The target was Immunity protein 50 from Bacillota, or possibly one domain of it.

Target sequence: MINLNAPILPWVGIGGLSLHSHISNYYPLLVNEDVQAKLLGKFLIRYEINESVDLWFNLMNGKLFKITALNKYRGMLFGKIRIGMHINEVLSIEPSFEYDDFEEVYCSSKGIYIETNPVNETVMWISVFVRESENQDFEDGNW

Starting binder, an 83-residue minibinder: MESEEEVIENMEEAAKEIFEKLSKDGSEEKKKEIEAAYNKVKEKIEKLREADKGRGGESEEEIENLIQEVLQAIMELVLLKEA

Modelled complex:
């Protein structure tokens, strides 16, 4: 189901999985005993799949709104950026990344979050998300 | 401050708002199905709340399993949304 070598595609998906898809497409995968859910606030739920990806759903509409590549993921963003890369190399490749002190992530207007290990400043996680997640009324699920 | 109590309250609010959104449209039969799924969520939340109130015998793993049961019931409620 999940292709760990698939390219990371901003606004589109990770692992061959598509943003905006309904949770019903993933239910058999998500009910596996080795997959645990976490409620984030009231309306957002996260599932971690074998240290490969996190899948994030909005409970009000059942849609996948964010996918995070984790430490087992090998596919690349823009063919050049990968998990484990030093952030300075990332910034030289894609200078649109800026650090957000509040969220403690690197954000790009091209639709990407990157979180780094503060000890060695290497990329730990790369996320893509739906454009709607930046709207004030996102959690209402009317998208 | 007790984070588990806050999590339980969030679960209750989420389930209620999902139930209300799903119940706006649909046949009487579908609305009854949605209500039954919502009642199951409420039953699981009460079981978790009772375990959390210091029954003393529940391990952290047992509490986590009850949390997962609530979240699965909420997801099954979400799956009842008509296309």

The binder's first and third helices faced a site spanning the target's helical Ile23 to Val31, strand residues Gln36 to Leu39, and loops around Lys42 and Met60. All structures and binding outcomes here were predictions, with no experimental measurements behind them.

Each variant modified the baseline, meaning the best design so far. Replacements were always in the binder, and the residues they touched were the target's.

## Variant 1

This variant combined p.Asn10Asp, p.Lys21Phe, p.Gln68Val and p.Ile74Leu. Asn10, Lys21 and Gln68 had hydrogen-bonded to the target backbone at Gly41, Met60/Asp140 and Ala37 respectively, while Ile74 lay against Leu59. Predicted binding strength shrank sharply. All those bonds disappeared, probably because the new side chains could not donate hydrogen bonds, and Leu74 only grazed Leu59.

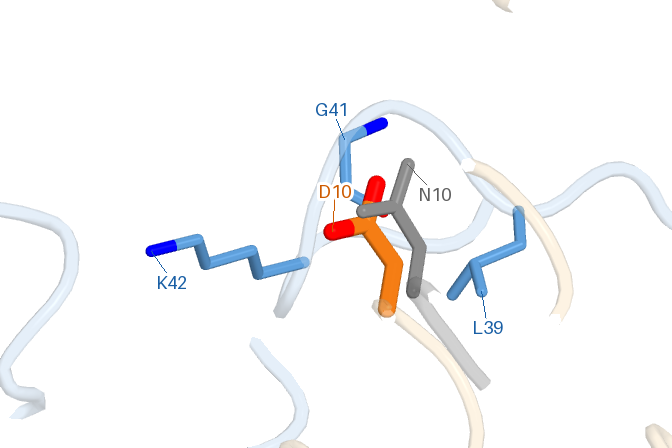
Binder p.Asn10Asp near target Gly41 and Lys42, with the old side chain gray, the new one orange and target residues blue. Here and below, any dashes link polar atoms that lie close in one sampled model; the text follows the consensus of the predictions, so the two can differ.

## Variant 2

The replacements were p.Glu13Val, p.Glu17Ile, p.Gln72Asn and p.Met75Tyr. Glu13 had formed a salt bridge with target Lys42, Glu17 touched Phe43 and Met60, Gln72 brushed Tyr27 and Val31, and Met75 rested on Ile23 and Tyr27. Modelled affinity fell far below the baseline. The binder docked differently, with Ile17 against Tyr27, Leu30, Val31 and Tyr47, and Tyr75 on Leu39. Losing the charge pair while enlarging position 75 may have undermined the original arrangement.

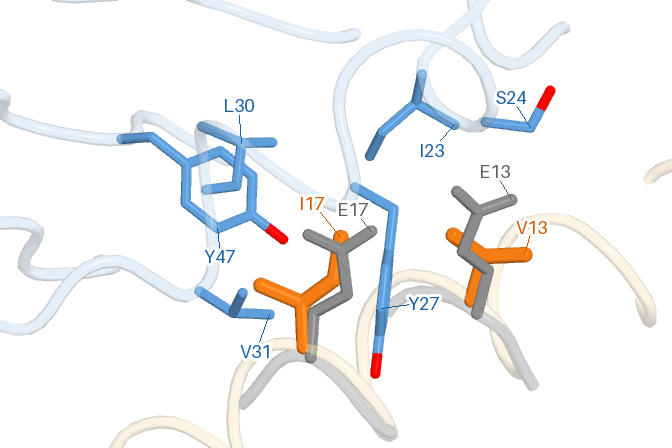
Binder p.Glu17Ile and p.Glu13Val near target Ile23, Tyr27 and Val31, with the old binder overlaid on the new pose.

## Variant 3

Next came p.Glu13Asn, p.Lys21Tyr, p.Glu64His and p.Gln72Lys. Glu13 and Lys21 had made polar contacts with target Lys42 and Met60/Asp140, while Glu64 skimmed Gln36 and Gln72 skimmed Tyr27 and Val31. Together, the changes decreased predicted affinity. His64 gained a hydrogen bond to Gln36, but binder positions 10, 13 and 21 all disengaged, suggesting a loosened first helix.

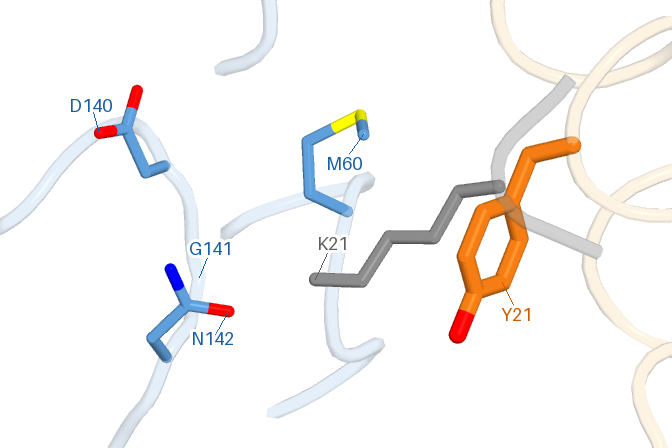
Binder p.Lys21Tyr with target Met60 and Asp140.

## Variant 4

Here p.Ala14Val and p.Glu17Pro accompanied p.Gln68Glu and p.Glu76Asp. Ala14 and Glu17 had both leaned on target Phe43, while Gln68 and Glu76 hydrogen-bonded to Ala37 and Tyr27. The binder was predicted to bind much less tightly. No reliable pose emerged, though a helix-disrupting proline was one plausible cause.

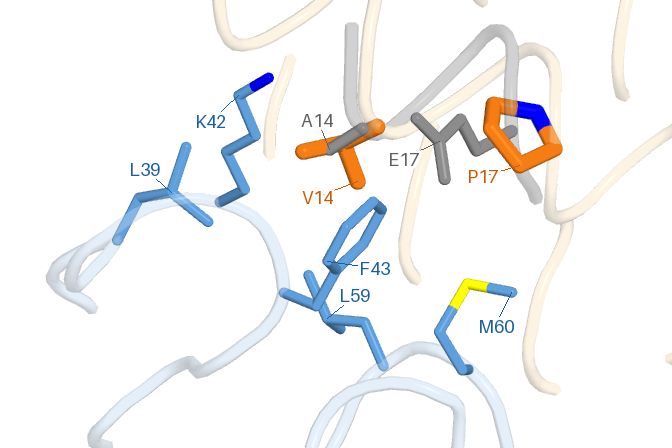
Binder p.Ala14Val and p.Glu17Pro near target Phe43 and Met60.

## Variant 5

This set comprised p.Glu13Asp, p.Met75Ser, p.Glu76Lys and p.Val78Ile. The original residues had engaged target Lys42, Ile23/Tyr27, Tyr27 and Leu59 respectively. Computed target engagement was greatly reduced. Asp13 kept the salt bridge and Ile78 stayed on Leu59. Ser75 hydrogen-bonded to Tyr47 but gave up methionine's nonpolar packing, and Lys76 touched Tyr27 without bonding to it. Those losses probably mattered most.

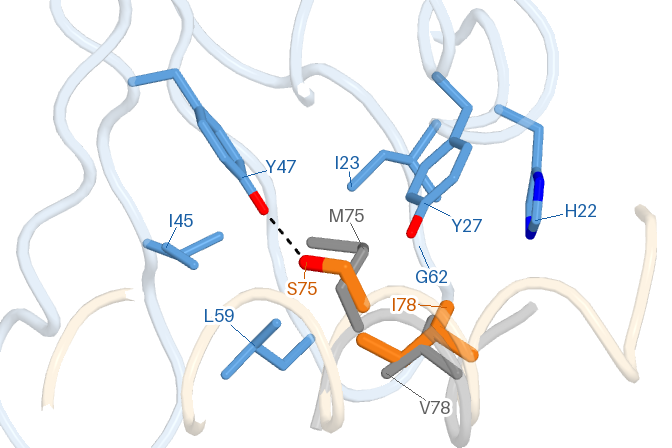
Binder p.Met75Ser and p.Val78Ile among target Ile23, Tyr27, Tyr47 and Leu59.

## Variant 6

The variant carried p.Asn10Lys, p.Met75Tyr, p.Glu76Ala and p.Val78Leu. Asn10 had bonded to target Gly41, Met75 and Glu76 shared Tyr27, and Val78 met Leu59. The combination appeared highly detrimental to predicted binding. The model could not place the binder with confidence, so crowding from larger residues at 75 and 78 remained a guess.

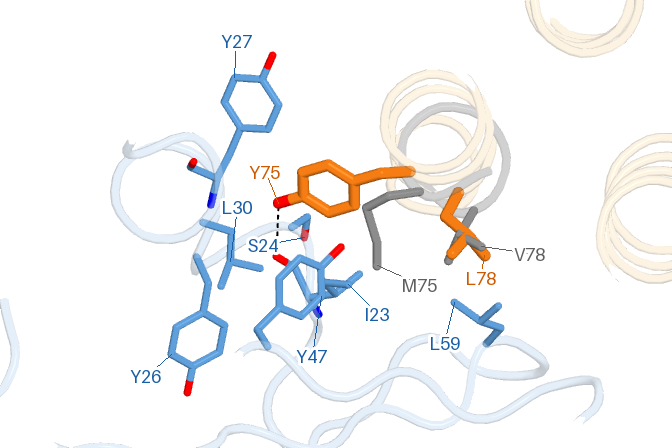
Binder p.Met75Tyr and p.Val78Leu near target Ile23, Tyr27 and Leu59.

## Variant 7

Here p.Glu13Asp and p.Glu17Ile joined p.Met75Tyr and p.Leu79Met. The glutamates had contacted target Lys42 and Phe43/Met60, while Met75 and Leu79 covered Ile23 and Tyr27. Expected binding strength dropped steeply, again without a trustworthy pose. Every Tyr75 variant had displaced or unsettled the binder, hinting that a rigid ring fitted poorly, although it was never tested alone.

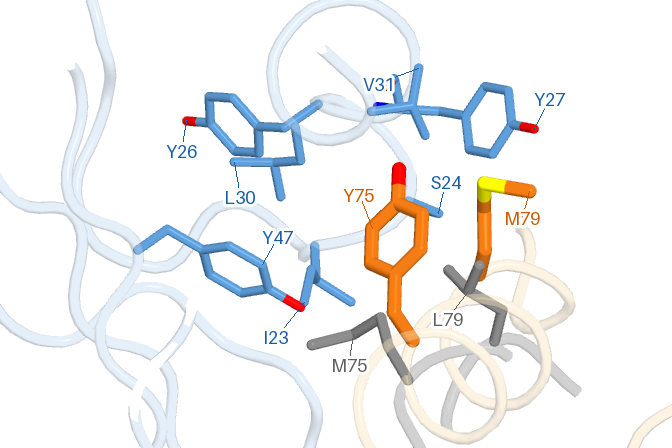
Binder p.Met75Tyr and p.Leu79Met beside target Ile23, Ser24 and Tyr27.

## Variant 8

The replacements were p.Lys40Asn, p.Glu64Asn, p.Gln72Arg and p.Lys81Met. Lys40 had no stable target contact, while Glu64 brushed Gln36, Gln72 brushed Tyr27 and Val31, and Lys81 brushed Asn61. Predicted affinity improved, and this became the baseline with all four replacements carried forward.

Asn64 hydrogen-bonded to target Gln36, and Met81 settled against Met60 and Asn61, where an uncharged, flexible chain plausibly suited the neighbouring methionine. Arg72 only grazed Val31, and binder Lys21 lost its Asp140 bond. The gain may have come from securing both ends of the third helix's contact surface.

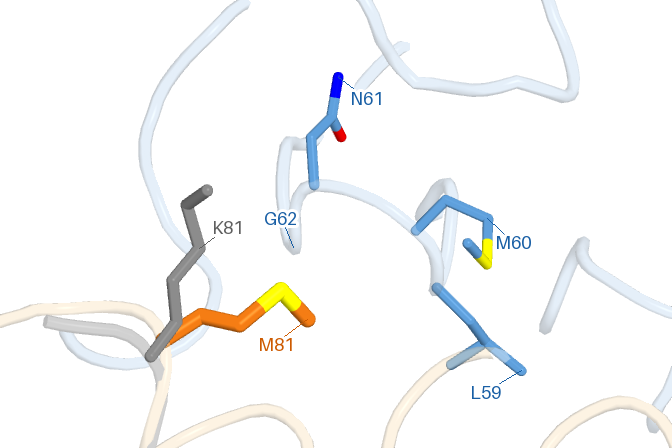
Binder p.Lys81Met beside target Met60 and Asn61.

## Variant 9

This variant introduced p.Glu2Gln, p.Lys21Leu, p.Val78Leu and p.Leu79Ala. Glu2 had skimmed target Gly41, Lys21 bonded to Met60, Val78 touched Leu59, and Leu79 covered Ile23, Ser24 and Tyr27. The changes greatly decreased modelled affinity. Gln2 bonded to Gly41 and Leu78 additionally reached Ile23 and Gly62. However, the Met60 bond vanished, Ala79 hardly reached the target, and binder Ile74 and Met81 lost packing, apparently outweighing those gains.

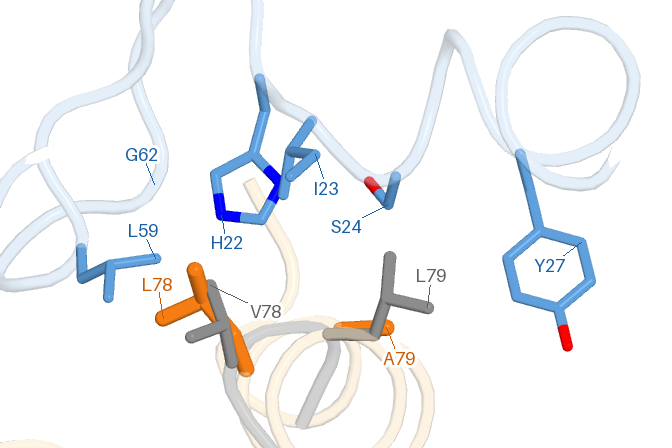
Binder p.Val78Leu and p.Leu79Ala near target Ile23, Ser24 and Leu59.

## Variant 10

Next were p.Asn10His, p.Leu71Gln, p.Ile74Arg and p.Glu82Lys. Asn10 had bonded to target Gly41, Leu71 lay on Ala37, Lys38 and Ile45, Ile74 met Leu59, and Glu82 grazed His22. The binder was predicted to hold much less tightly. Gln71 and Arg74 found backbone hydrogen bonds at Lys38 and Lys42, but the Gly41 bond and position 74's Leu59 contact were lost. Polar groups probably substituted poorly on this nonpolar surface.

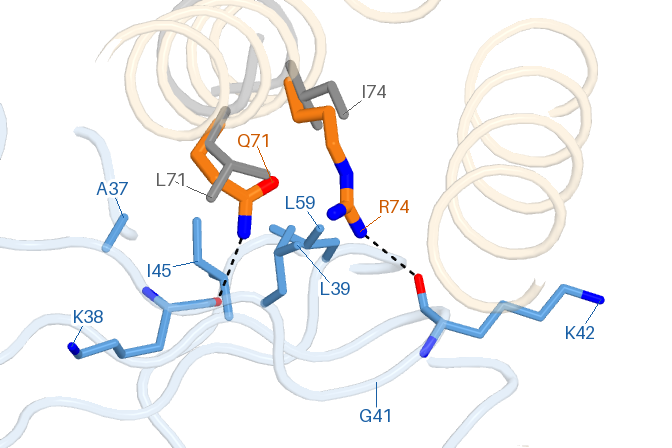
Binder p.Leu71Gln and p.Ile74Arg near target Lys38, Lys42, Ile45 and Leu59.

## Variant 11

This set was p.Glu2Leu, p.Gln68Val, p.Arg72Lys and p.Ile74Met. Glu2 and Arg72 had lightly touched target Gly41 and Val31, Gln68 engaged Gln36 and Ala37, and Ile74 met Leu59. Computed engagement was far below the baseline. Val68 made no lasting contact, Met74 only skimmed Leu59, and binder Asn64 lost its Gln36 bond. A weaker hold on the target strand likely outweighed new contacts from binder Ile18 and Lys21.

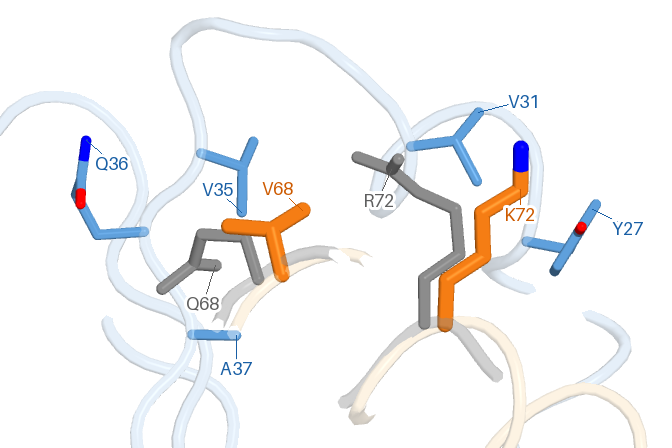
Binder p.Gln68Val and p.Arg72Lys near target Val31, Gln36 and Ala37.

## Variant 12

The variant combined p.Glu2Leu, p.Ala14Pro, p.Glu17Asp and p.Val78Ala. Glu2 had brushed target Gly41, Ala14 and Glu17 shared Phe43, and Val78 touched Leu59. The set appeared detrimental to predicted binding. Pro14 and Asp17 both met Phe43, Asp17 formed a salt bridge with Lys42, and Ala78 still reached Leu59. Binder Asn10 lost its contacts, perhaps because proline distorted that helix.

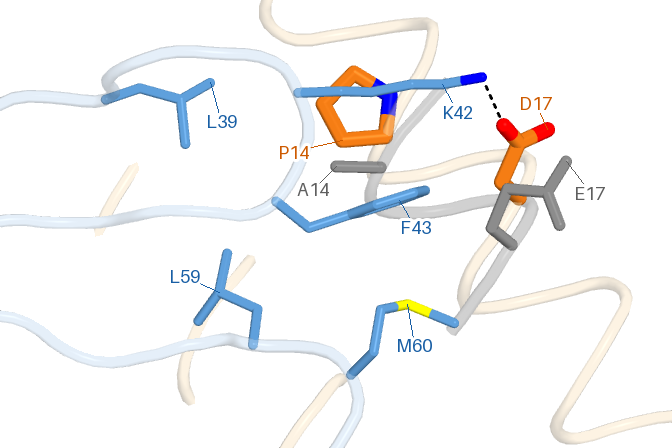
Binder p.Ala14Pro and p.Glu17Asp beside target Lys42 and Phe43.

## Variant 13

The replacements were p.Asn10Met, p.Arg72Ala, p.Met75Glu and p.Glu82Ile. Asn10 had bonded to target Gly41, Arg72 and Glu82 grazed Val31 and His22, and Met75 covered Ile23, Tyr27 and Leu30. Modelled binding strength shrank markedly. Met10 and Ile82 found new packing, while Ala72 lost touch. Glu75 hydrogen-bonded to Tyr47, but placing a charge in that nonpolar patch was probably costly.

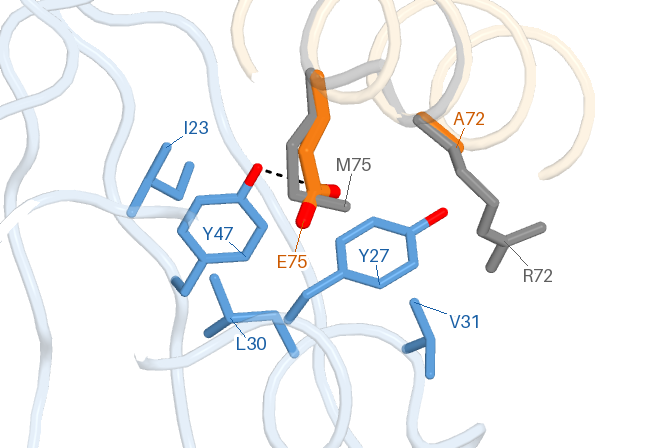
Binder p.Met75Glu and p.Arg72Ala near target Tyr27, Val31 and Tyr47.

## Variant 14

Here p.Glu13Gly, p.Ala14Glu and p.Ile18Glu came with p.Arg72Met. Glu13 had paired with target Lys42, Ala14 touched Phe43, Ile18 skimmed Leu59 and Met60, and Arg72 skimmed Val31. Predicted affinity diminished greatly. No dependable pose was found, but removing the salt bridge while pointing acids at nonpolar residues could have been responsible.

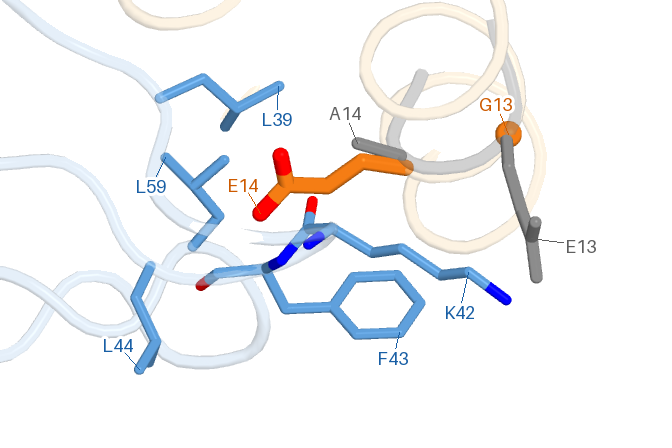
Binder p.Ala14Glu and p.Glu13Gly near target Lys42 and Phe43, with the variant overlaid on the earlier pose.

## Variant 15

This variant carried p.Ala14Gly, p.Glu43Ala, p.Asp52His and p.Leu79Ile. Ala14 had touched target Phe43, and Leu79 covered Ile23, Ser24 and Tyr27. Binder Glu43 and Asp52, in the second helix, had no persistent target contacts. The changes increased computed affinity, and all four passed into the new baseline.

Gly14 only brushed Lys42 and Phe43, Ile79 kept Ser24 and Tyr27, and the second-helix positions stayed uninvolved. Elsewhere, Ile18 packed against Leu59, Lys21 against Met60, and Arg72 hydrogen-bonded to the Val31 backbone, although Asn10 lost its Gly41 bond. The binder may have reseated slightly, but the replaced residues' own contacts did not explain the gain.

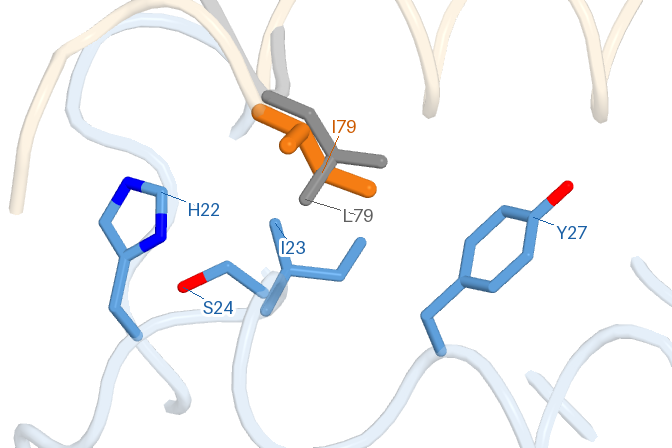
Binder p.Leu79Ile beside target Ile23, Ser24 and Tyr27.

## Variant 16

Next came p.Asn10Thr, p.Glu17Met, p.Arg72Lys and p.Val78Phe. The outgoing residues had contacted target Gly41/Lys42, Phe43, Val31 and Leu59 respectively. The binder was expected to bind much less tightly. Phe78 spread across Ile23, Leu59, Asn61 and Gly62, but Lys72 lacked the Val31 bond, and binder Glu13, Ile18 and Lys21 lost packing. The bulky ring may have propped the first helix away.

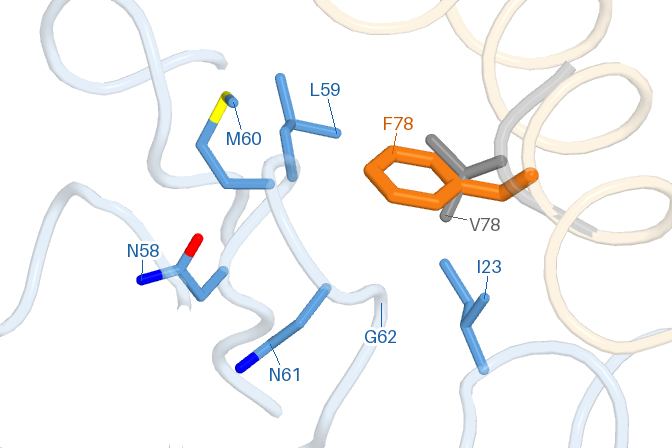
Binder p.Val78Phe among target Ile23, Leu59, Asn61 and Gly62.

## Variant 17

The set comprised p.Glu17Lys, p.Leu71Asp, p.Ile74Val and p.Ala83Arg. Glu17 had touched target Phe43, Leu71 lay on Ala37, Lys38 and Ile45, Ile74 met Leu59, and Ala83 had no regular partner. Predicted engagement was reduced. Lys17 added Met60 and Val74 kept Leu59, but Asp71 sat among nonpolar Ala37, Leu39 and Ile45. That mismatch may explain why binder Asn64 and Gln68 lost contacts with Gln36.

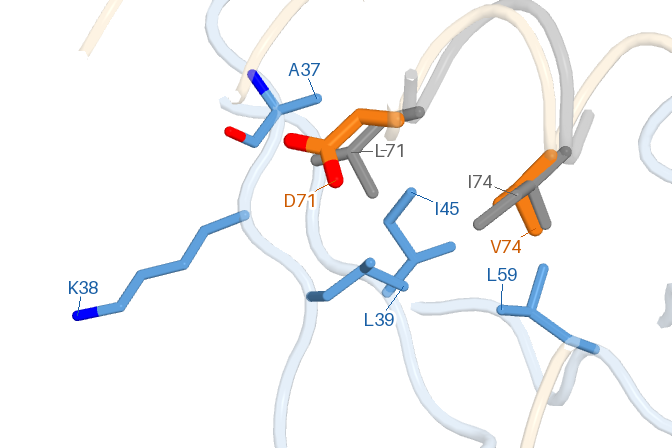
Binder p.Leu71Asp and p.Ile74Val near target Ala37, Ile45 and Leu59.

## What the predictions favored

The best design was variant 15, which included the replacements from variant 8. It had a confidently modelled interface and stronger predicted binding than the start.

Final sequence: MESEEEVIENMEEGAKEIFEKLSKDGSEEKKKEIEAAYNNVKAKIEKLREAHKGRGGESEEEINNLIQEVLRAIMELVILMEA

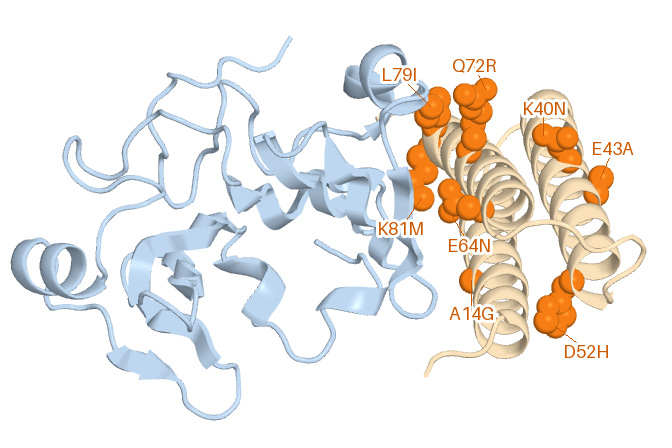
The final complex, with the target pale blue, the binder pale orange and side chains differing from the start as orange spheres.

Because replacements always came in groups, individual preferences remained inferences. The predictions favored a nonpolar face on the binder's third helix: Leu71 on target Ala37 and Ile45, Ile74 and compact Val78 on Leu59, flexible Met75 on Ile23, Tyr27 and Leu30, Ile79 on Ser24 and Tyr27, and Met81 on Met60.

Around it, they favored hydrogen bonds from binder Asn64 to target Gln36, Gln68 to the Ala37 backbone, Arg72 to the Val31 backbone, and Glu76 to Tyr27. On the first helix, they favored Asn10 beside Gly41, acidic Glu13 opposite Lys42, a tiny residue at 14, Glu17 on Phe43, nonpolar Ile18 on Leu59, and Lys21 donating to the Met60 backbone.

They disfavored polar or charged residues at binder positions 71, 74 and 75, aromatic bulk at 75 or 78, alanine at 79, proline in the first helix, and losing the hydrogen-bond donors at 21 and 68.